Designing a minibinder for a DUF5672 domain-containing protein

How can a small helical protein match a surface that mixes nonpolar side chains, histidines, charged groups and exposed backbone? Covering nonpolar atoms is generally favorable, but polar atoms that lose their water need new partners. That is the problem at this site on a DUF5672 domain-containing protein from Sordariomycetes.

Target sequence: MIETNLDPHVVPIILHFASVLAPWWTLILYTLEDNWKMPPSATFRRAVETGKLSIKFLPADTKLTNSGSVSRFLAKPWLWEQLAWAERILMFQADSILCAGAEMTVDDFVEYDLVGAPIDAHYGQGYNGGLSIRNPSLFLRITRETDFEKSGDEFEDQWFYKEAKARADKGQGVNLPEVDVAKQFAVETIDYPRPLGYHQPERWRKDQMKEIEAWCPEVRMLLGRRAL

Starting minibinder, 90 residues: SSFAIVLKNLAELMAIAIDYISDEQHLKLGDVYKNQAKKMAKEMPNVAEEEIALMNKYFDLFKKSKNKKEFKEVAERMLKEAEELARRLQ

Structure prediction before any mutation:
Amino acid sequence: MIETNLDPHVVPIILHFASVLAPWWTLILYTLEDNWKMPPSATFRRAVETGKLSIKFLPADTKLTNSGSVSRFLAKPWLWEQLAWAERILMFQADSILCAGAEMTVDDFVEYDLVGAPIDAHYGQGYNGGLSIRNPSLFLRITRETDFEKSGDEFEDQWFYKEAKARADKGQGVNLPEVDVAKQFAVETIDYPRPLGYHQPERWRKDQMKEIEAWCPEVRMLLGRRAL
Amino acid sequence: SSFAIVLKNLAELMAIAIDYISDEQHLKLGDVYKNQAKKMAKEMPNVAEEEIALMNKYFDLFKKSKNKKEFKEVAERMLKEAEELARRLQ
């Protein structure tokens, strides 16, 4: 997770992800050193002390003020260089959630180099990046081989998908799921009744919130929140 | 690797998370974390009978809670008892 100033309302979201993920997952919070303060949660402090949650600092001049600045930051090599030791990462924002009642887990999807909530063709292509599994070595290569700012793409997740898909089409061993699989991982603009997770369900699925809360009551922790 | 520590962590999380949940939804929040606790109990080796009994006791009390205030009081009691149990089982 990347949060330049950790809002207290994000604490239960982080702790929920830590509780749902299998023991071999470690969490990383990237934040600004000048803004960093340990939350008053004893469980949060213990997660940091035991190494379940690592606090890491962004470059001091990092400014994440809108979706454009976030996309430009993620499209640079720096983050992927920090994460290149990992085979797979789970990227999650404060407006995303995993459903503890789901039978599937994040580990059921780690064979894919990129997966997130599939994007309806009306809005774009690929997968939403706000809750996504990513191969950081592939993402690092994309940031070094291509230029997001010259691509004409507005959002990093659509750009990374486009570049990953191009490599898959050239037979370079990039594994991307079909929509019917990706929607089981997470829901945003394409519906699925019992997904593993959600990104911004109140924004995109407002008329379905009753059914969503029946499946995944923890989405209530997200209400009224949007990450940049 | 103590299941009592898992129950302690869930109790703290429930005590925090309930502040964001409507009164009508507090029982559903309890069901979510009951399912997580049950899943962890099946996956962990060497779960003691006292740890299962503590889980069953408190998730029954969450189910009987009338509102968010009672739910939070149950979570705070569970936190204390799970912490004590973790110390005894060390």

Every structure and binding effect here is computed rather than measured. Each round mutates the parent sequence, meaning the best binder so far, and is judged against it. Target residues are labelled as such, and all others belong to the binder.

1. Q: What does K8A do in helix 1?

A: It is predicted to boost binding greatly. K8 lies against target R46, putting like charges close together. Alanine only grazes target T43 and R46, and E12 gains contact with target S41. Relief of charge repulsion is the likely benefit. K8A enters the parent sequence.

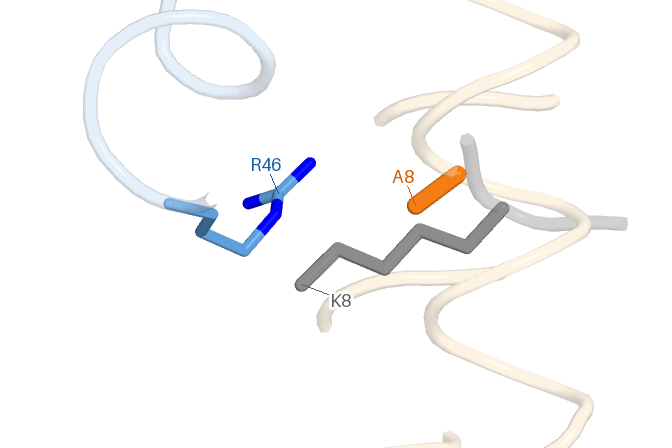
K8A beside target R46, with the old side chain gray, the new one orange and target residues blue. Each close-up shows one of several predicted models, with close polar atoms joined by dashes; the description keeps to bonds found in a majority of the models.

2. Q: How does L10I+L29A, spanning helices 1 and 2, fare?

A: The modelled interaction gets much weaker, and the pair is dropped. L10 only brushes target S19, as L29 does target P217, and neither replacement keeps a steady contact. Elsewhere, L13 loses target P12 and I21 loses target R220. One or both leucines may support the binder's own fold.

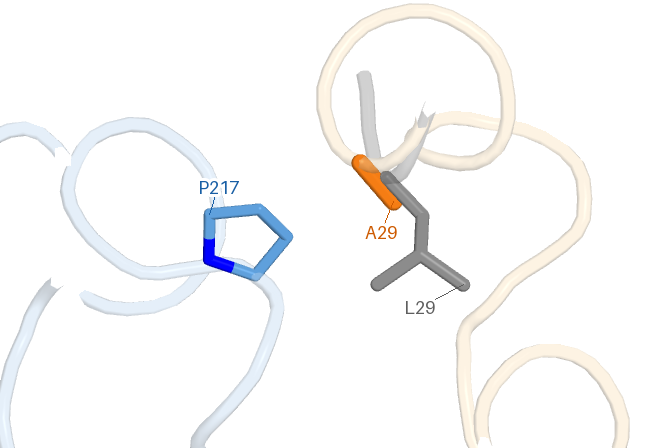
L29A with target P217.

3. Q: What follows from S22P+Q25L, in the loop after helix 1 and early in helix 2?

A: The pair is predicted to stabilize the complex. Serine and glutamine hardly reach the target, whereas P22 rests on target R220 and L25 on target E213. Y20 also gains target G224 and R225, though some other helix 1 contacts lapse. The nonpolar replacements may suit the carbon stems of these charged side chains. Both are carried forward.

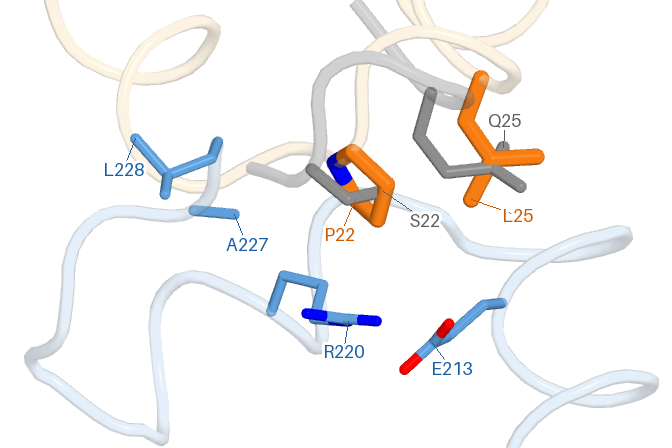
S22P+Q25L with target E213, R220, A227 and L228.

4. Q: What is the effect of M40K in helix 2?

A: This design is more likely to bind, by the model. Methionine touches target P23, while lysine lies against target S19 and hydrogen-bonds to its backbone. An amine on a long chain probably suits this spot because it can reach a backbone carbonyl. M40K joins the parent sequence.

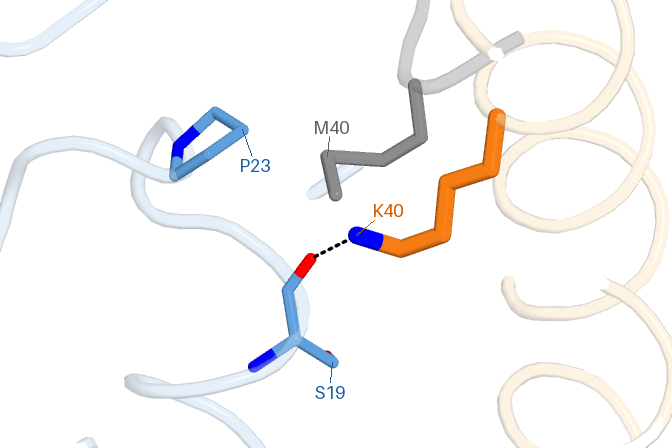
M40K with target S19 and P23.

5. Q: What happens with D19E+P22S, where helix 1 meets the loop?

A: Predicted binding diminishes, so neither mutation is kept. D19 has a salt bridge to target R226 and a backbone hydrogen bond to target A227, and glutamate holds neither. Serine also gives up most of proline's contact with target R220. This round alone cannot apportion the loss.

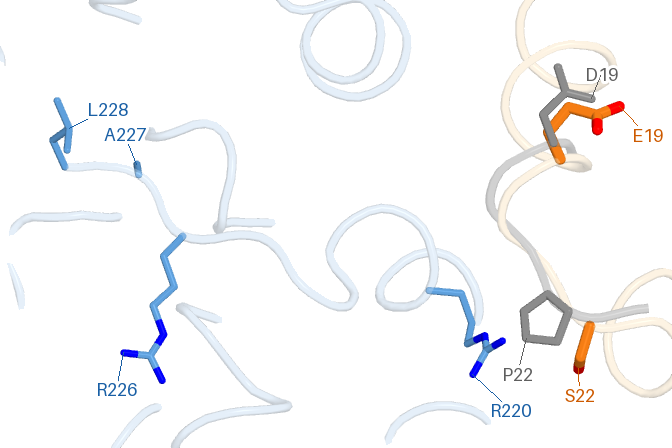
D19E+P22S with target R220, R226, A227 and L228.

6. Q: How does the loop mutation P22V compare?

A: It is predicted to destabilize the complex, and proline stays. Valine only skims target R220, while D19 loses its bonds to target R226 and A227. Since valine is also nonpolar, proline's advantage may lie in its ring, which restricts the shape of the loop.

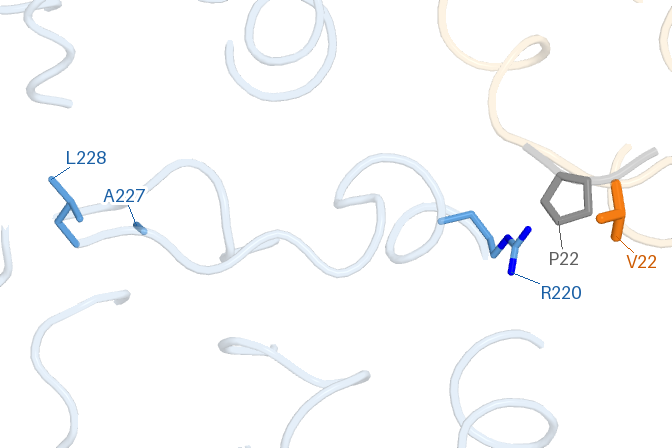
P22V with target R220, A227 and L228.

7. Q: What does D19W do near the end of helix 1?

A: The modelled interaction gets weaker, and the mutation is set aside. Tryptophan finds no lasting partner in place of target R226 and A227. Y20 also loses target R225, and K68 its hydrogen bond to the backbone of target A227. The bulky ring may disturb these neighboring contacts.

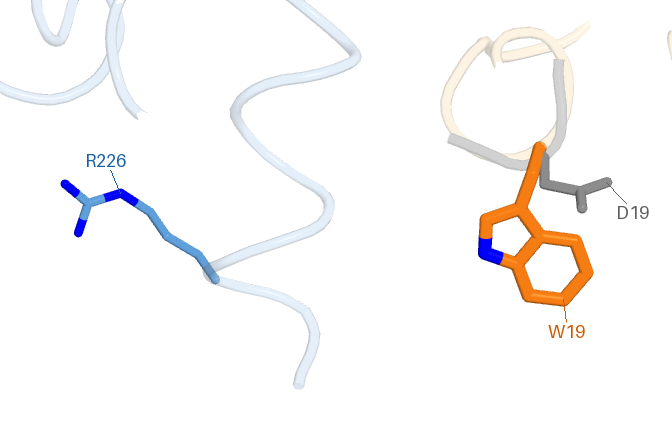
D19W with target R226.

8. Q: What comes of E12D+Y20V, both in helix 1?

A: Predicted binding is about the same, and the parent sequence stands. Aspartate preserves glutamate's hydrogen bonds to target S41, A42 and T43. Valine retains target H9 and M221 and adds target L223, but lacks tyrosine's reach to target P12 and G224 through R226. New contacts from I21 and L25 may compensate.

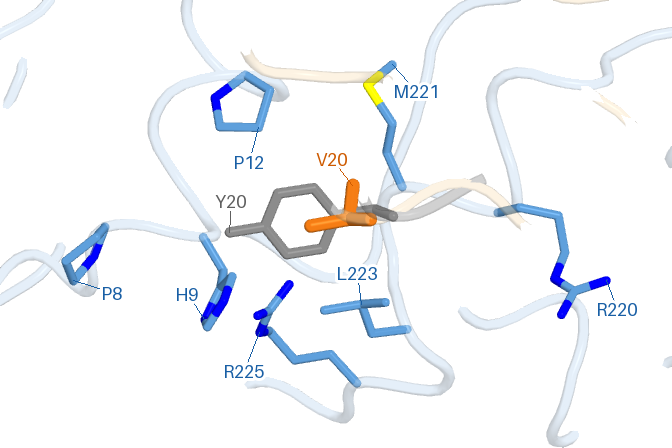
Y20V with target P8, H9, P12, R220, M221, L223 and R225.

9. Q: What if two helix 1 acids are exchanged, as in E12D+D19E?

A: The design is about as likely to bind, by the model, and is not adopted. D12 keeps the hydrogen bonds to target S41 through T43, while E19 loses aspartate's links to target R226 and A227. Those links therefore look dispensable, which casts suspicion on P22S in round 5.

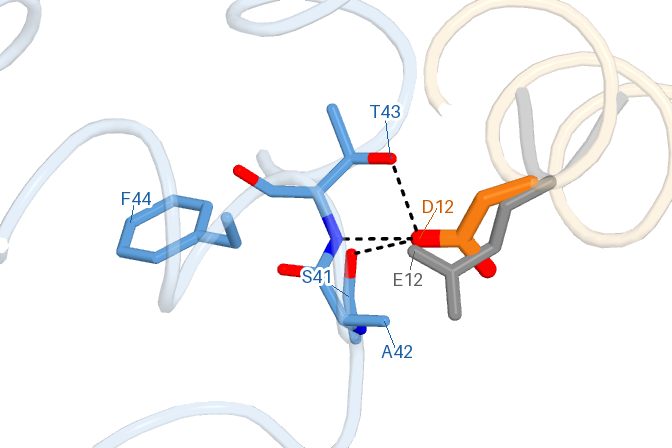
E12D with target S41, A42, T43 and F44.

10. Q: How does Y20W fare at the end of helix 1?

A: The modelled interaction holds roughly steady, and tyrosine is retained. Tryptophan covers much the same patch, including target H9, M221 and G224 through R226, but trades target P12 for target P8. A17 loses contact with target M221. The larger ring appears to offer no net gain.

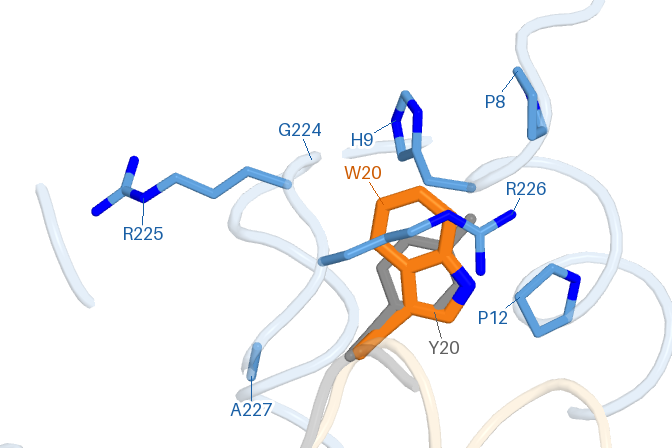
Y20W with target P8, H9, P12, G224, R225, R226 and A227.

11. Q: What is the effect of E12K in helix 1?

A: It is predicted to diminish binding sharply and is discarded. Lysine still touches target T43 but forfeits glutamate's hydrogen bonds to target S41, A42 and T43. Hydroxyls and backbone NH groups at the start of a target helix probably favor an acceptor, which lysine's side chain cannot supply. Nearby target R46 may also repel it.

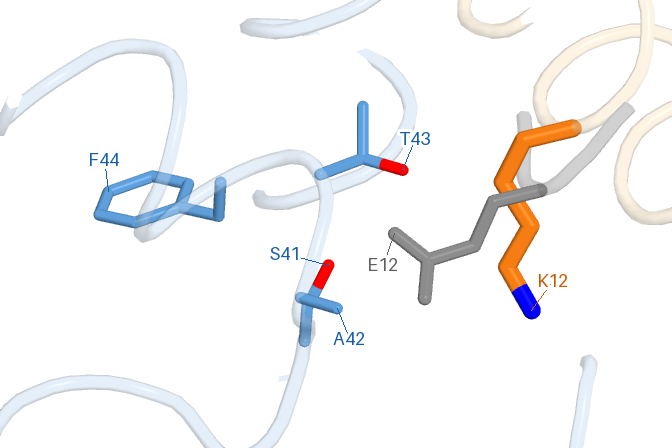
E12K with target S41, A42, T43 and F44.

12. Q: What happens with E12D+A17V in helix 1?

A: By the model, this design is far less likely to bind, and it is not kept. Valine meets target M221 as alanine does, but D12 now bonds only to target T43, and L13 loses target P12. Because E12D is tolerated in rounds 8 and 9, crowding by valine is a plausible cause, though A17V is not tested alone.

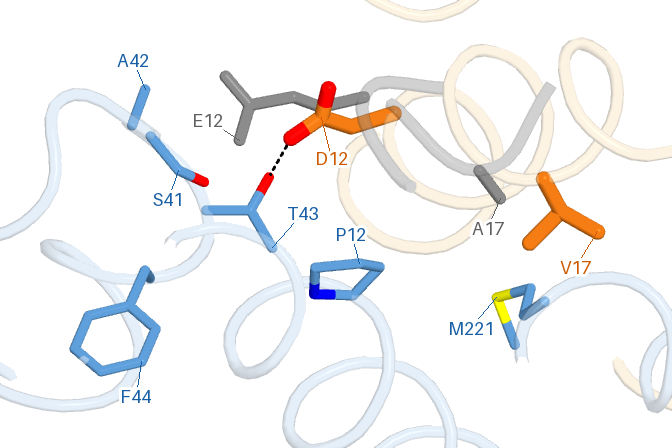
E12D+A17V with target P12, S41, A42, T43, F44 and M221.

13. Q: What does D19P do in helix 1?

A: The predicted stability of the complex is essentially unchanged, so aspartate stays. Proline gives up the bonds to target R226 and A227, while I21 gains target M221. Losing those bonds is again tolerated, suggesting that tryptophan's penalty in round 7 has another source, perhaps its size.

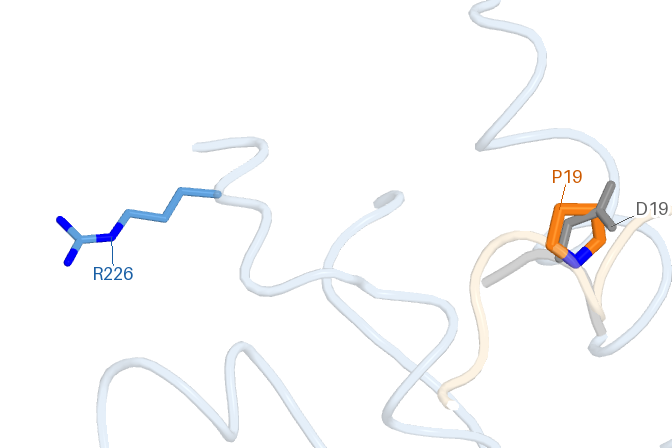
D19P with target R226.

14. Q: How does I16V+Y20R in helix 1 compare?

A: The modelled interaction weakens, and both mutations are dropped. Valine maintains isoleucine's contact with target P12. Arginine keeps target H9 and M221 and hydrogen-bonds to the backbone of target M221 and L222, but leaves target P12 and G224 through R226. Reduced nonpolar coverage at either position could be responsible.

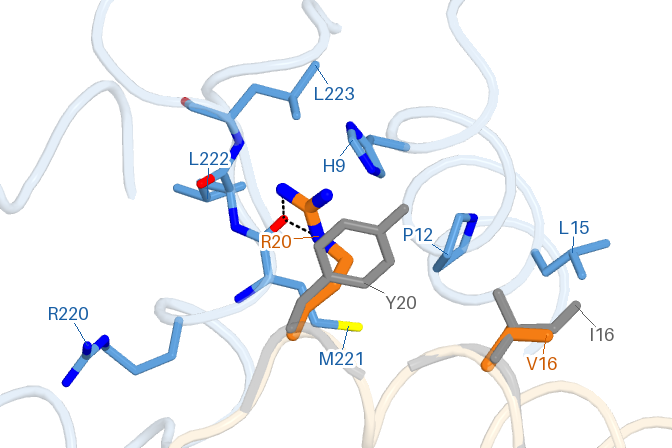
I16V+Y20R with target H9, P12, L15, R220, M221, L222 and L223.

15. Q: What follows from L79Y in helix 4?

A: Predicted binding stays about level, and leucine remains. Leucine only brushes target R46, and tyrosine makes similarly faint contact with target A42, T43 and R46. Although I5 gains contact with target R46, position 79 seems too peripheral for this mutation to matter.

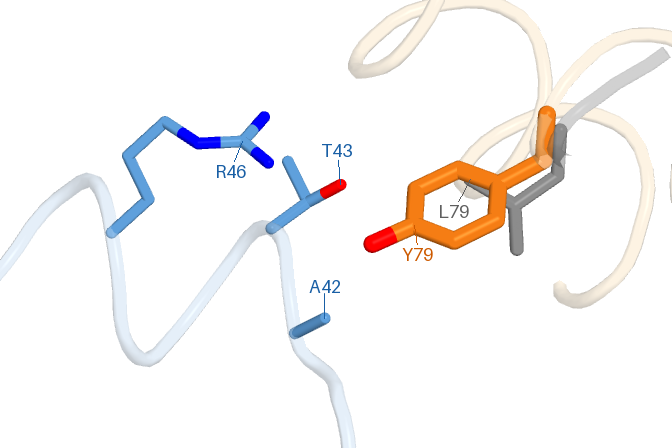
L79Y with target A42, T43 and R46.

16. Q: What is the result of I21Q in the loop?

A: The complex is predicted to be less stable, so isoleucine stays. Glutamine keeps the contact with target R220 and adds a hydrogen bond to the backbone of target P217. However, Y20 loses target G224, and D19 its bonds to target R226 and A227. The new bond may not repay the cost of removing water from an amide.

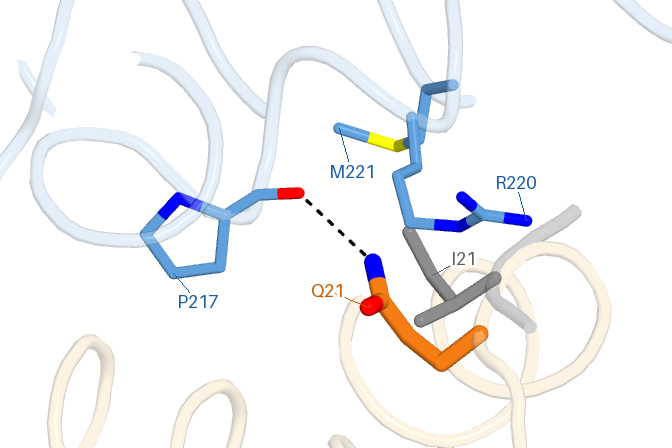
I21Q with target P217, R220 and M221.

17. Q: How does Y33L fare in helix 2?

A: The modelled interaction gets far weaker, and the mutation is rejected. Tyrosine both lies against target H16 and hydrogen-bonds to it, whereas leucine has no steady target contact. Y20 also loses target P12 and G224. The histidine probably favors tyrosine's combination of reach, ring and hydroxyl.

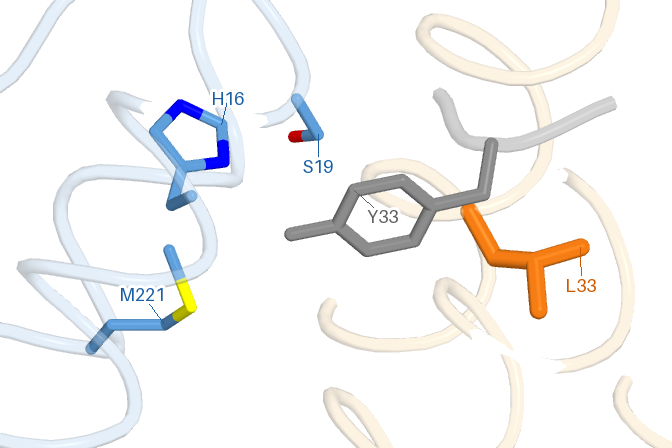
Y33L with target H16, S19 and M221.

The best design of the series is K8A+S22P+Q25L+M40K, which is predicted to bind far better than the starting sequence and has a confidently modelled interface.

Final sequence: SSFAIVLANLAELMAIAIDYIPDELHLKLGDVYKNQAKKKAKEMPNVAEEEIALMNKYFDLFKKSKNKKEFKEVAERMLKEAEELARRLQ

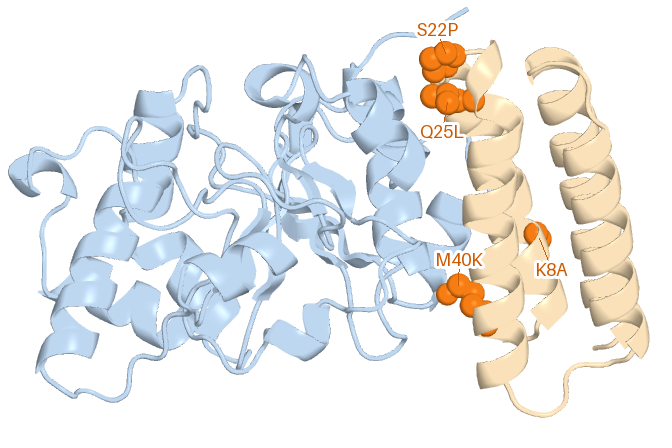
The final complex, with the target pale blue, the binder pale orange and the side chains of K8A+S22P+Q25L+M40K as orange spheres.

On helix 1, the predictions favor an acid at position 12 to accept hydrogen bonds from target S41 through T43, and a small neutral residue at position 8 beside target R46. L13, I16 and A17 cover target P12, L15, H16 and M221. Position 20 takes tyrosine or tryptophan, and even valine alongside E12D, while the salt bridge from position 19 appears optional.

In the loop and helix 2, they favor isoleucine at 21 and proline at 22 against target R220, with leucine at 25, tested only together with that proline. Tyrosine at 33 suits target H16, and lysine at 40 suits the backbone of target S19.

The predictions argue against lysine at 8 or 12, tryptophan at 19, glutamine at 21, valine at 22 and leucine at 33. Less certainly, since the evidence comes from paired mutations, they also discourage enlarging A17, combining I16V with Y20R, and replacing L10 and L29 together.